A lysine on one strand of the target, an ester cyclase protein, stood out at the edge of a largely hydrophobic site, where it made a hydrogen bond to the backbone of a 63-residue minibinder. The structures described here were all computed, and each effect on binding was judged from a model's assessment of the interface, with nothing measured.

Target sequence: MTFRTDRYRTFPAFPGFSFQIERMVAEGDQVAAYLVFDGEHKSGVIDGIAPAGKRLRFSLLMLLTISDGKIIEKRAHFDRMDIHRQLSGEP

Starting binder: DSELEGLSRAELRRKMRRAAHRLAYYGIIGPPPDEGDPEEEKQNRLAAAAFRVYRSAQRRLAQ

In silico complex, binder last:
Amino acid sequence: MTFRTDRYRTFPAFPGFSFQIERMVAEGDQVAAYLVFDGEHKSGVIDGIAPAGKRLRFSLLMLLTISDGKIIEKRAHFDRMDIHRQLSGEP
Amino acid sequence: DSELEGLSRAELRRKMRRAAHRLAYYGIIGPPPDEGDPEEEKQNRLAAAAFRVYRSAQRRLAQ
């Protein structure tokens, strides 16, 4: 599942979030990163779930392509169902 | 990049790690750029600049 953002972005939904880079590899104009995100859901609706202060910790794999001094493509892979379970409190 | 000249291998690794973190912060965790949004475009440029530093340090460490 790809994160799609607009005015209700993931970044504002988790103020004070942290992340760790488990691995980053780059070749040519591309970089792939395996991250672990960690934050608390304090604002905004995510996957239909209203904020209830739930902690979210999940792994994200991202491939970026950079051209002409900017990112021209992002491809993200993560477990949406796992995120949904963490934010909703459902098993 | 001139900021990498004369650095030890340990200093280059620190620069590379910091660049990786900035690239991830501005380019991965942040929102996708909206065309014409100055703040989003700024973040995209910061991510790309971090990528340049990352690659430059990587190349110097490969020597």

That lysine was K74, and its partner was G27 near the end of the binder's first helix. This helix lay across the target's F11, F17, F19, I21, M24 and L35. A loop led to the second helix, which ran past the target's I71 and I66 toward A26 and G28.

## Mutant 1: I28L

The binder's I28, near the end of the first helix, sat against the target's L35, L60, M62 and L64. With leucine in its place, predicted binding was stronger, and this mutant became the parent.

L28 kept M62 but traded the other partners for the target's F11 and F17. The binder's loop also engaged, with the G30 backbone bonding to target K74, P31 reaching Y8 and P33 reaching I71, although binder I29 and N44 lost some packing. Moving the side-chain branch away from the backbone probably suited both the helix end and the aromatic patch.

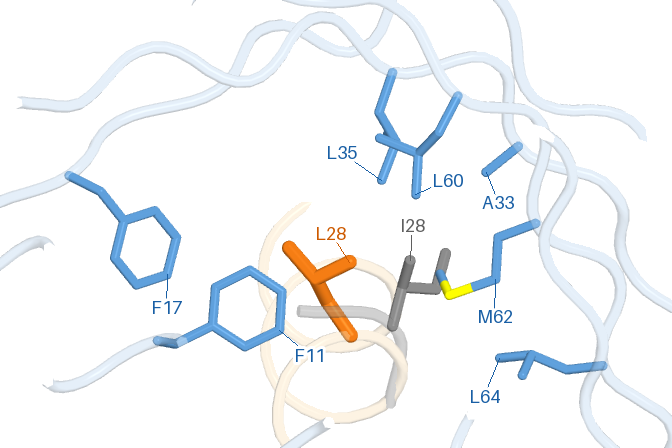
I28L, with the old side chain in gray, the new one in orange, and target residues including F11, F17, L35 and M62 in blue. Here and below, any dashes link polar atoms that lie close in one sampled model; the description keeps to bonds found in a majority of the models.

## Mutant 2: N44P

Proline replaced N44, a residue of the binder's second helix that rested on the target's I71. Predicted binding was far weaker. P44 only grazed target K70 and I71, and the binder's E40 lost its hydrogen bond and packing with target Y8, along with its salt bridge to R9. Proline lacks an amide hydrogen and constrains the backbone, so it may have distorted this part of the helix.

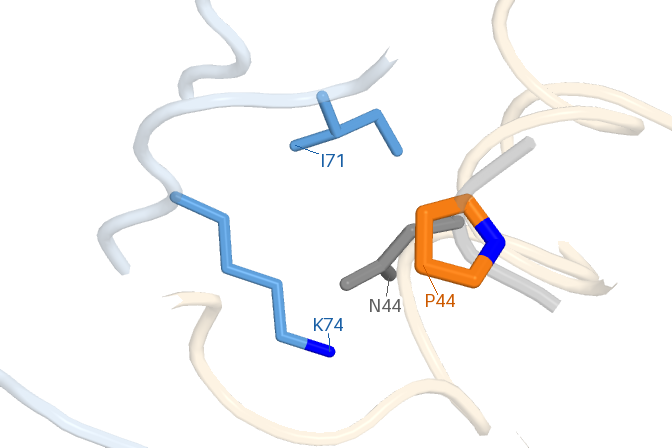
N44P beside the target's I71 and K74.

## Mutant 3: N44F

The same asparagine, lying against target I71, was next changed to phenylalanine. This mutation was predicted to diminish binding. The ring still met I71, but the binder's P31, P32 and E40 all lost interactions with target Y8, and new contacts elsewhere did not compensate. Accommodating a large, rigid ring may have displaced the neighboring loop.

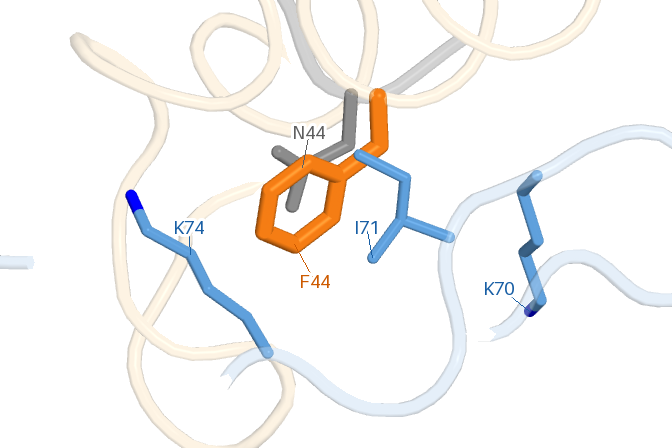
N44F with the target's K70, I71 and K74.

## Mutant 4: A20S

In the binder's first helix, A20 touched the target's M24. Serine left predicted binding about the same, and the parent was retained. S20 held the same contact, while binder Y54 and R55 picked up target A26 and E27, respectively. There seemed to be room for a hydroxyl, but no evident use for one.

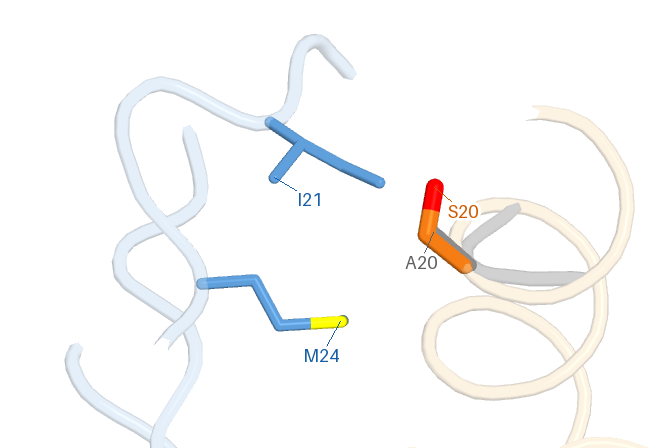
A20S near the target's I21 and M24.

## Mutant 5: I29T

I29 closed the binder's first helix and leaned on the target's F11 and F17. Changing it to threonine made no appreciable difference to predicted binding. T29 still reached both rings, perhaps because it shares isoleucine's branched shape. Elsewhere, binder E40 switched its salt bridge from target R9 to R7, and the loop lost packing on target Y8, which suggested that those Y8 contacts were not decisive by themselves.

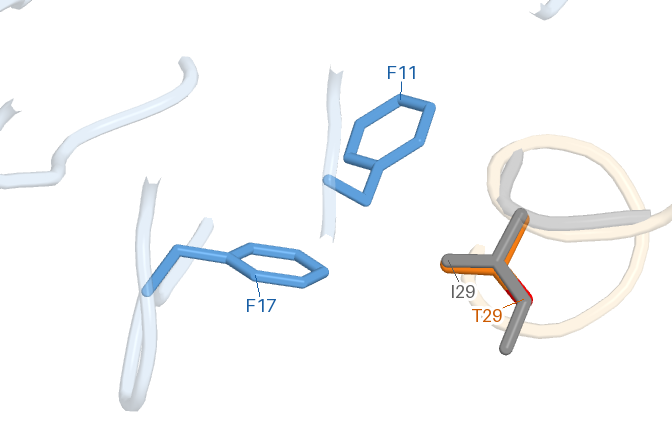
I29T with the target's F11 and F17.

## Mutant 6: P33L

The binder's loop residue P33 lay along the target strand from I71 to K74. When it became leucine, predicted binding was weaker. L33 touched the same stretch, but binder L28 came off target M62, and P31 and P32 came off Y8. The proline ring probably helped set the loop's shape in a way that a flexible hydrophobic side chain could not.

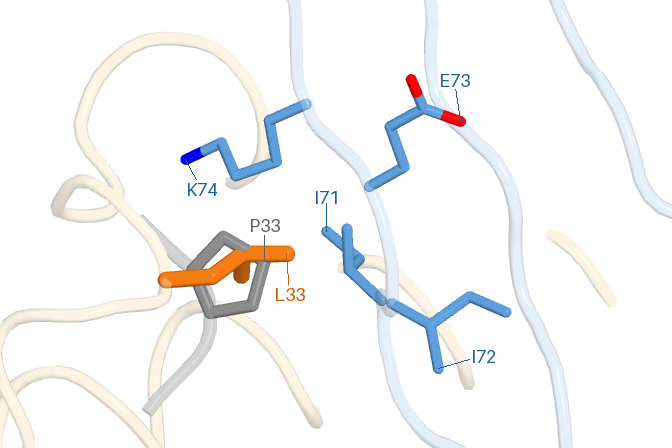
P33L alongside the target's I71, I72, E73 and K74.

## Mutant 7: L28M

Methionine was substituted for the binder's L28, which contacted the target's F11, F17 and M62. Predicted binding was essentially unchanged, so leucine stayed. M28 preserved those contacts and extended to target F19 and L35. Both residues reached F11 and F17, as isoleucine had not, and methionine's extra packing may have been offset by the cost of ordering a more flexible chain.

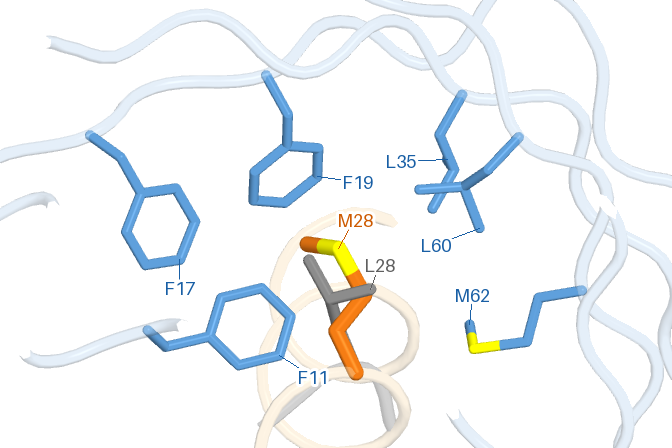
L28M among the target's F11, F17, F19, L35, L60 and M62.

## Mutant 8: P32Y

P32, in the binder's loop, sat against T5 and Y8 near the target's amino terminus. A tyrosine here was neutral for predicted binding. Y32 found different partners, the target's R4 and K74, so one set of contacts may simply have replaced another of similar value.

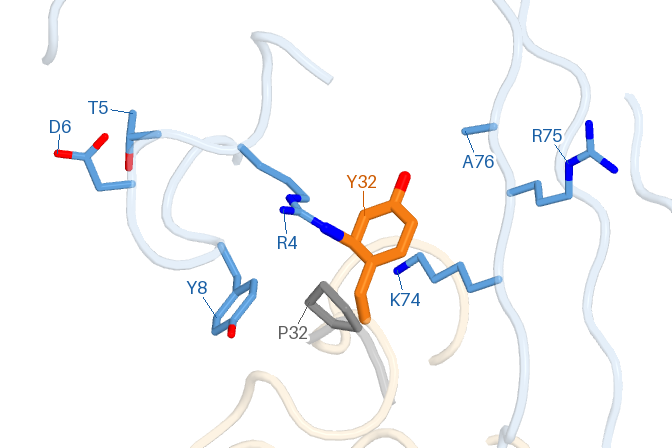
P32Y with nearby target residues, including R4, T5, Y8 and K74.

## Mutant 9: R45K

On the binder's second helix, R45 made only glancing contact with the target's G69. Predicted binding held steady when it was exchanged for lysine. K45 was just as peripheral, and keeping the positive charge presumably left the target facing much the same surface.

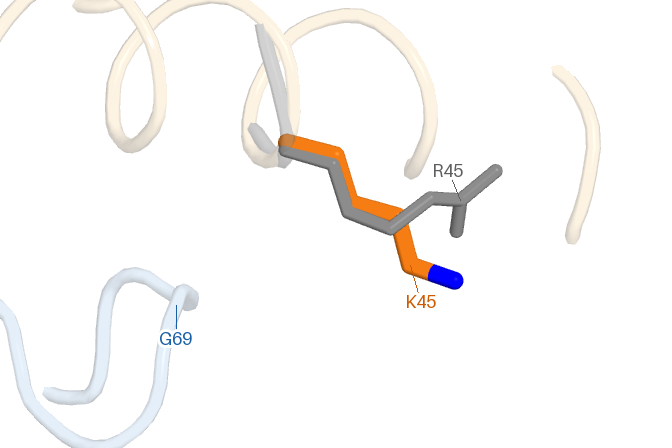
R45K near the target's G69.

## Mutant 10: Q58I

Farther along that helix, Q58 brushed the target's A26 and was mutated to isoleucine. No real change in binding was predicted. I58 had no consistent contact with the target, while binder Y54 gained a hydrogen bond to the backbone of target M24 and binder R55 lost its packing on A26. The position appeared to lie outside the working interface.

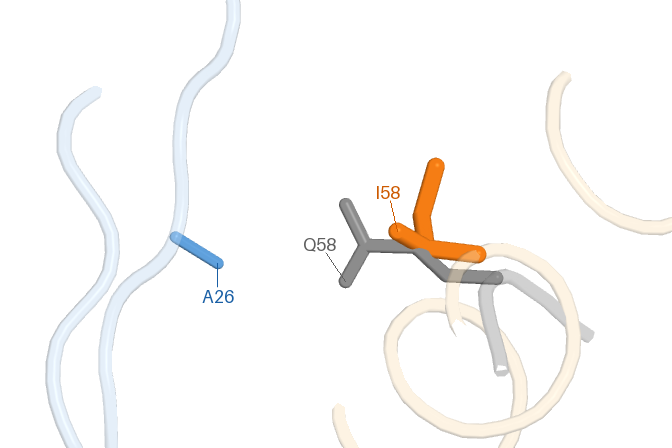
Q58I and the target's A26.

## Mutant 11: P33S

Serine was tried at the binder's P33, the proline spanning target I71 to K74. The result was weaker predicted binding. S33 made a hydrogen bond to the backbone of target I72, but its packing shrank to that residue alone. The new bond apparently could not repay the lost surface and, as with leucine, the lost rigidity.

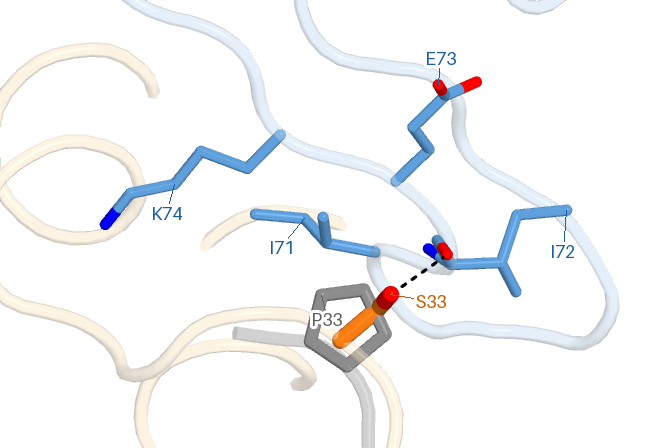
P33S beside the target's I71, I72, E73 and K74.

## Mutant 12: H21W

The binder's H21, on the first helix, lay against the target's F19. Enlarging it to tryptophan neither boosted nor diminished predicted binding to any clear degree. W21 met F19 and found no further partner, so the added ring surface probably went unused.

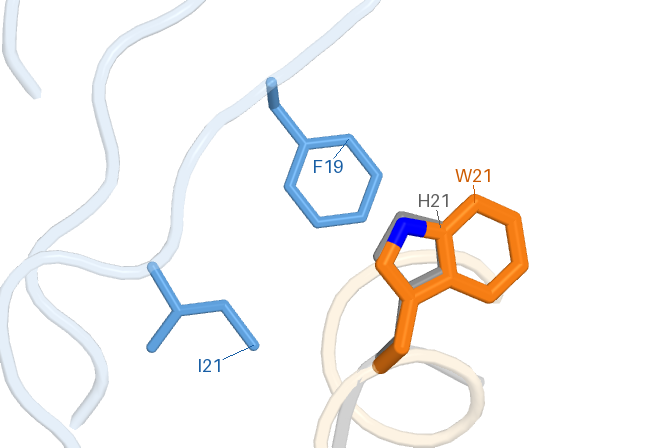
H21W with the target's F19 and I21.

## Mutant 13: G27Y

Tyrosine was introduced at the binder's G27, whose backbone accepted a hydrogen bond from target K74. The mutation was predicted to diminish binding sharply.

Y27 pressed against the target's L60, M62, L64, K74 and A76, but its backbone no longer bonded to the lysine. Binder L28 also lost target M62, and binder E40 lost Y8. Glycine likely allowed the helix to approach the sheet closely, and a bulky ring disturbed that fit despite all the surface it touched.

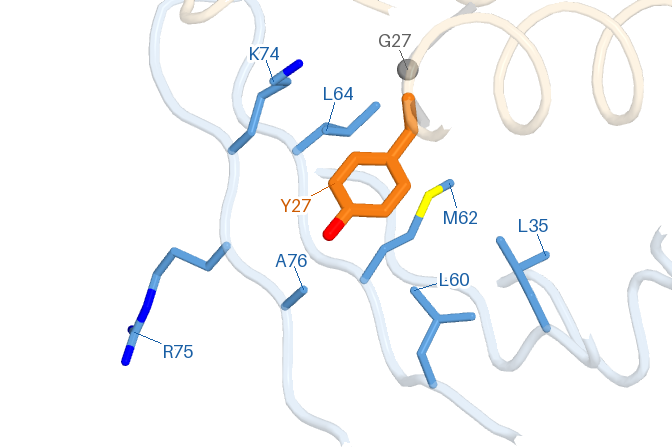
G27Y with target residues including L60, M62, L64, K74 and A76.

## Mutant 14: D34G

The binder's loop residue D34 had formed a salt bridge with target R9 in the starting design, but had no stable target contact in the parent. Replacing it with glycine was predicted to boost binding, and I28L+D34G became the new parent.

G34 had no stable contact either. However, binder N44 gained a backbone-to-backbone hydrogen bond with target I71, while binder F51 let go of target Q30. The effect was presumably indirect: glycine can adopt backbone angles that other residues resist, which may have let the second helix settle against the strand.

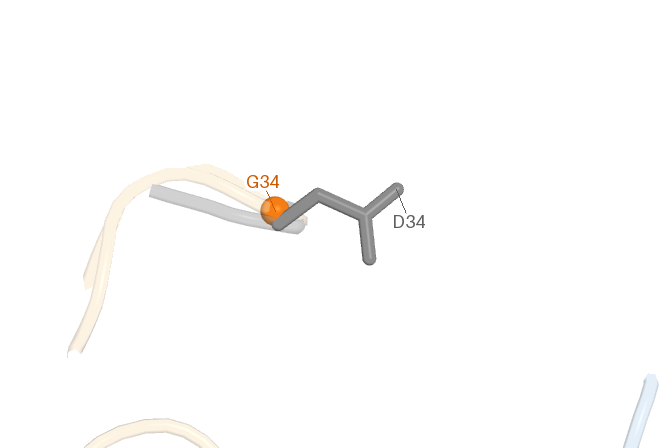
D34G, with no target residue close enough to be drawn.

## Mutant 15: P33F

In the new parent, P33 rested on the target's I71, I72 and E73. With phenylalanine there, predicted binding was much weaker. F33 left the strand and only skimmed target D6. The backbone-to-backbone bond between binder N44 and target I71 also went, although N44 made another hydrogen bond to that backbone. Since aliphatic, polar and aromatic replacements had all cost predicted binding, proline's compact, constrained ring seemed to be what mattered.

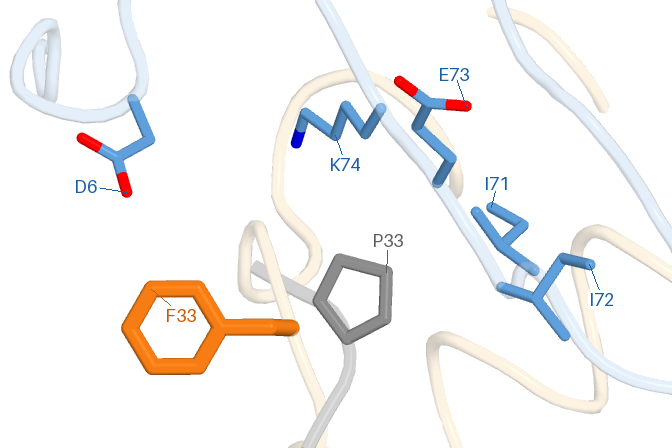
P33F with the target's D6 and I71 through K74.

## Mutant 16: I29S

The binder's I29, still against target F11 and F17, was cut back to serine. Predicted binding stayed level with the parent's. S29 scarcely reached F11, but the neighboring L28 spread onto the target's F19 and L35, which may have compensated. Together with the threonine result, this suggested that position 29 did not need a large hydrophobic side chain.

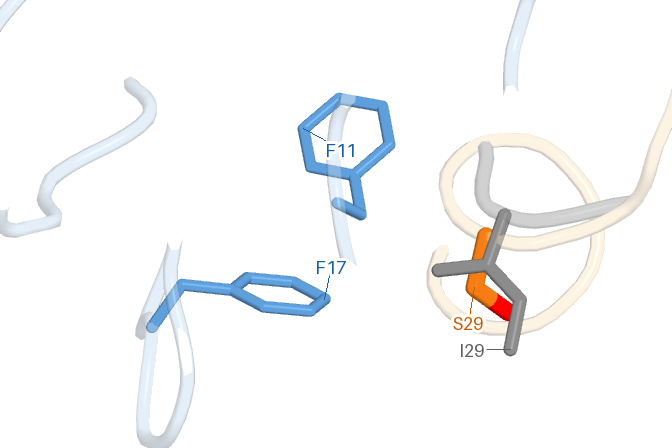
I29S near the target's F11 and F17.

## Mutant 17: N44L

Leucine replaced the binder's N44, which now both packed against target I71 and shared a backbone hydrogen bond with it. The predicted effect on binding was negligible, and asparagine was kept. L44 preserved both interactions, while binder L28 and P33 gained contacts with target K74. A main-chain bond does not require asparagine's amide, and leucine apparently fitted where proline and phenylalanine had not, though those were tried in the earlier parent.

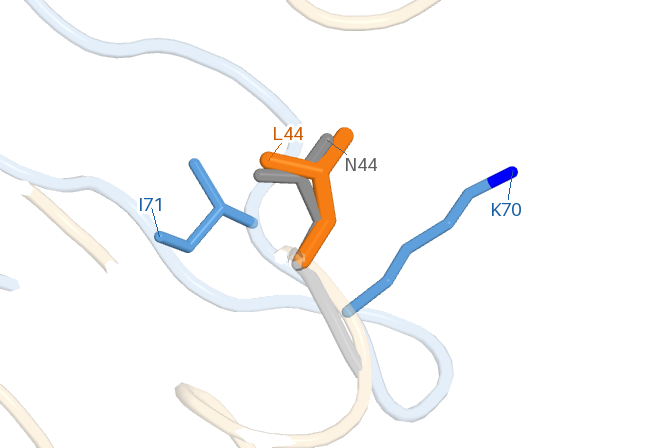
N44L beside the target's K70 and I71.

## Mutant 18: R55F

R55, on the binder's second helix, lay over the target's A26 and donated a hydrogen bond to the backbone of G28. Mutating it to phenylalanine weakened predicted binding. F55 kept the A26 contact but could not make that bond, and the distant backbone bond between binder N44 and target I71 disappeared too. Added packing by binder P33, A48 and Y54 seemingly did not make up for these polar losses.

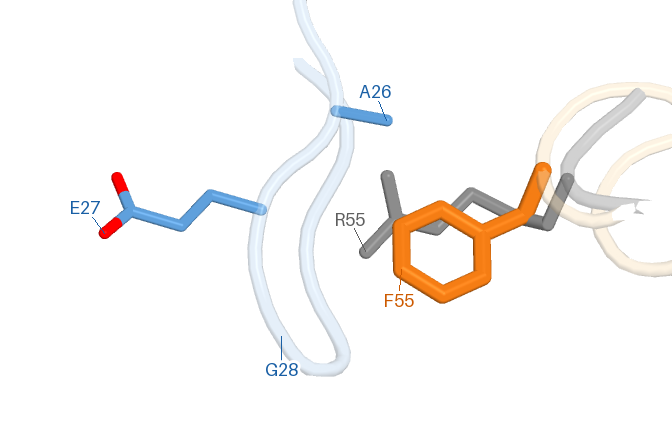
R55F with the target's A26, E27 and G28.

## The resulting design

The best design was I28L+D34G, whose predicted binding was far stronger than that of the starting binder, with a confidently modelled interface.

Final binder: DSELEGLSRAELRRKMRRAAHRLAYYGLIGPPPGEGDPEEEKQNRLAAAAFRVYRSAQRRLAQ

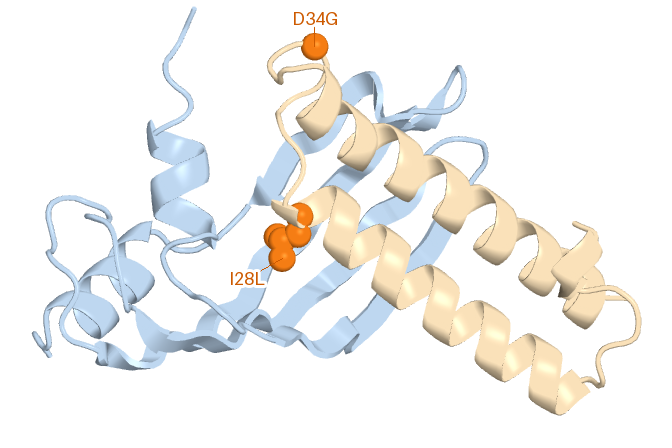
The whole final complex, with the target in pale blue, the binder in pale orange and the changed residues, L28 and G34, as orange spheres.

## What the target wanted

The predictions favored a first helix that covered the target's hydrophobic face, with leucine or methionine at binder position 28 reaching target F11, F17 and M62. The binder's A20, H21, L23, A24 and Y25 covered the adjoining surface around target F19 and M24. On the second helix, A47, A48, F51 and Y54 extended the packing from target I71 through I66 and V31 to M24. Most of these supporting positions were never varied, so their ideal side chains remained unknown.

Around this core, the models favored close backbone contact. That meant glycine at binder position 27 beside target K74, proline at 33 against the strand bearing target I71, and glycine rather than aspartate at 34. Binder position 44 accepted asparagine or leucine, and position 55 did better with an arginine able to bond to the backbone of target G28.

The predictions argued against the aromatic rings tried at binder positions 27, 33, 44 and 55, against proline at 44, and against giving up P33. The substitutions at 20, 21, 29, 32, 45 and 58 made little difference. Extra bulk alone never improved predicted binding, and the gains appeared to come from how the helix end and loop fitted against the target.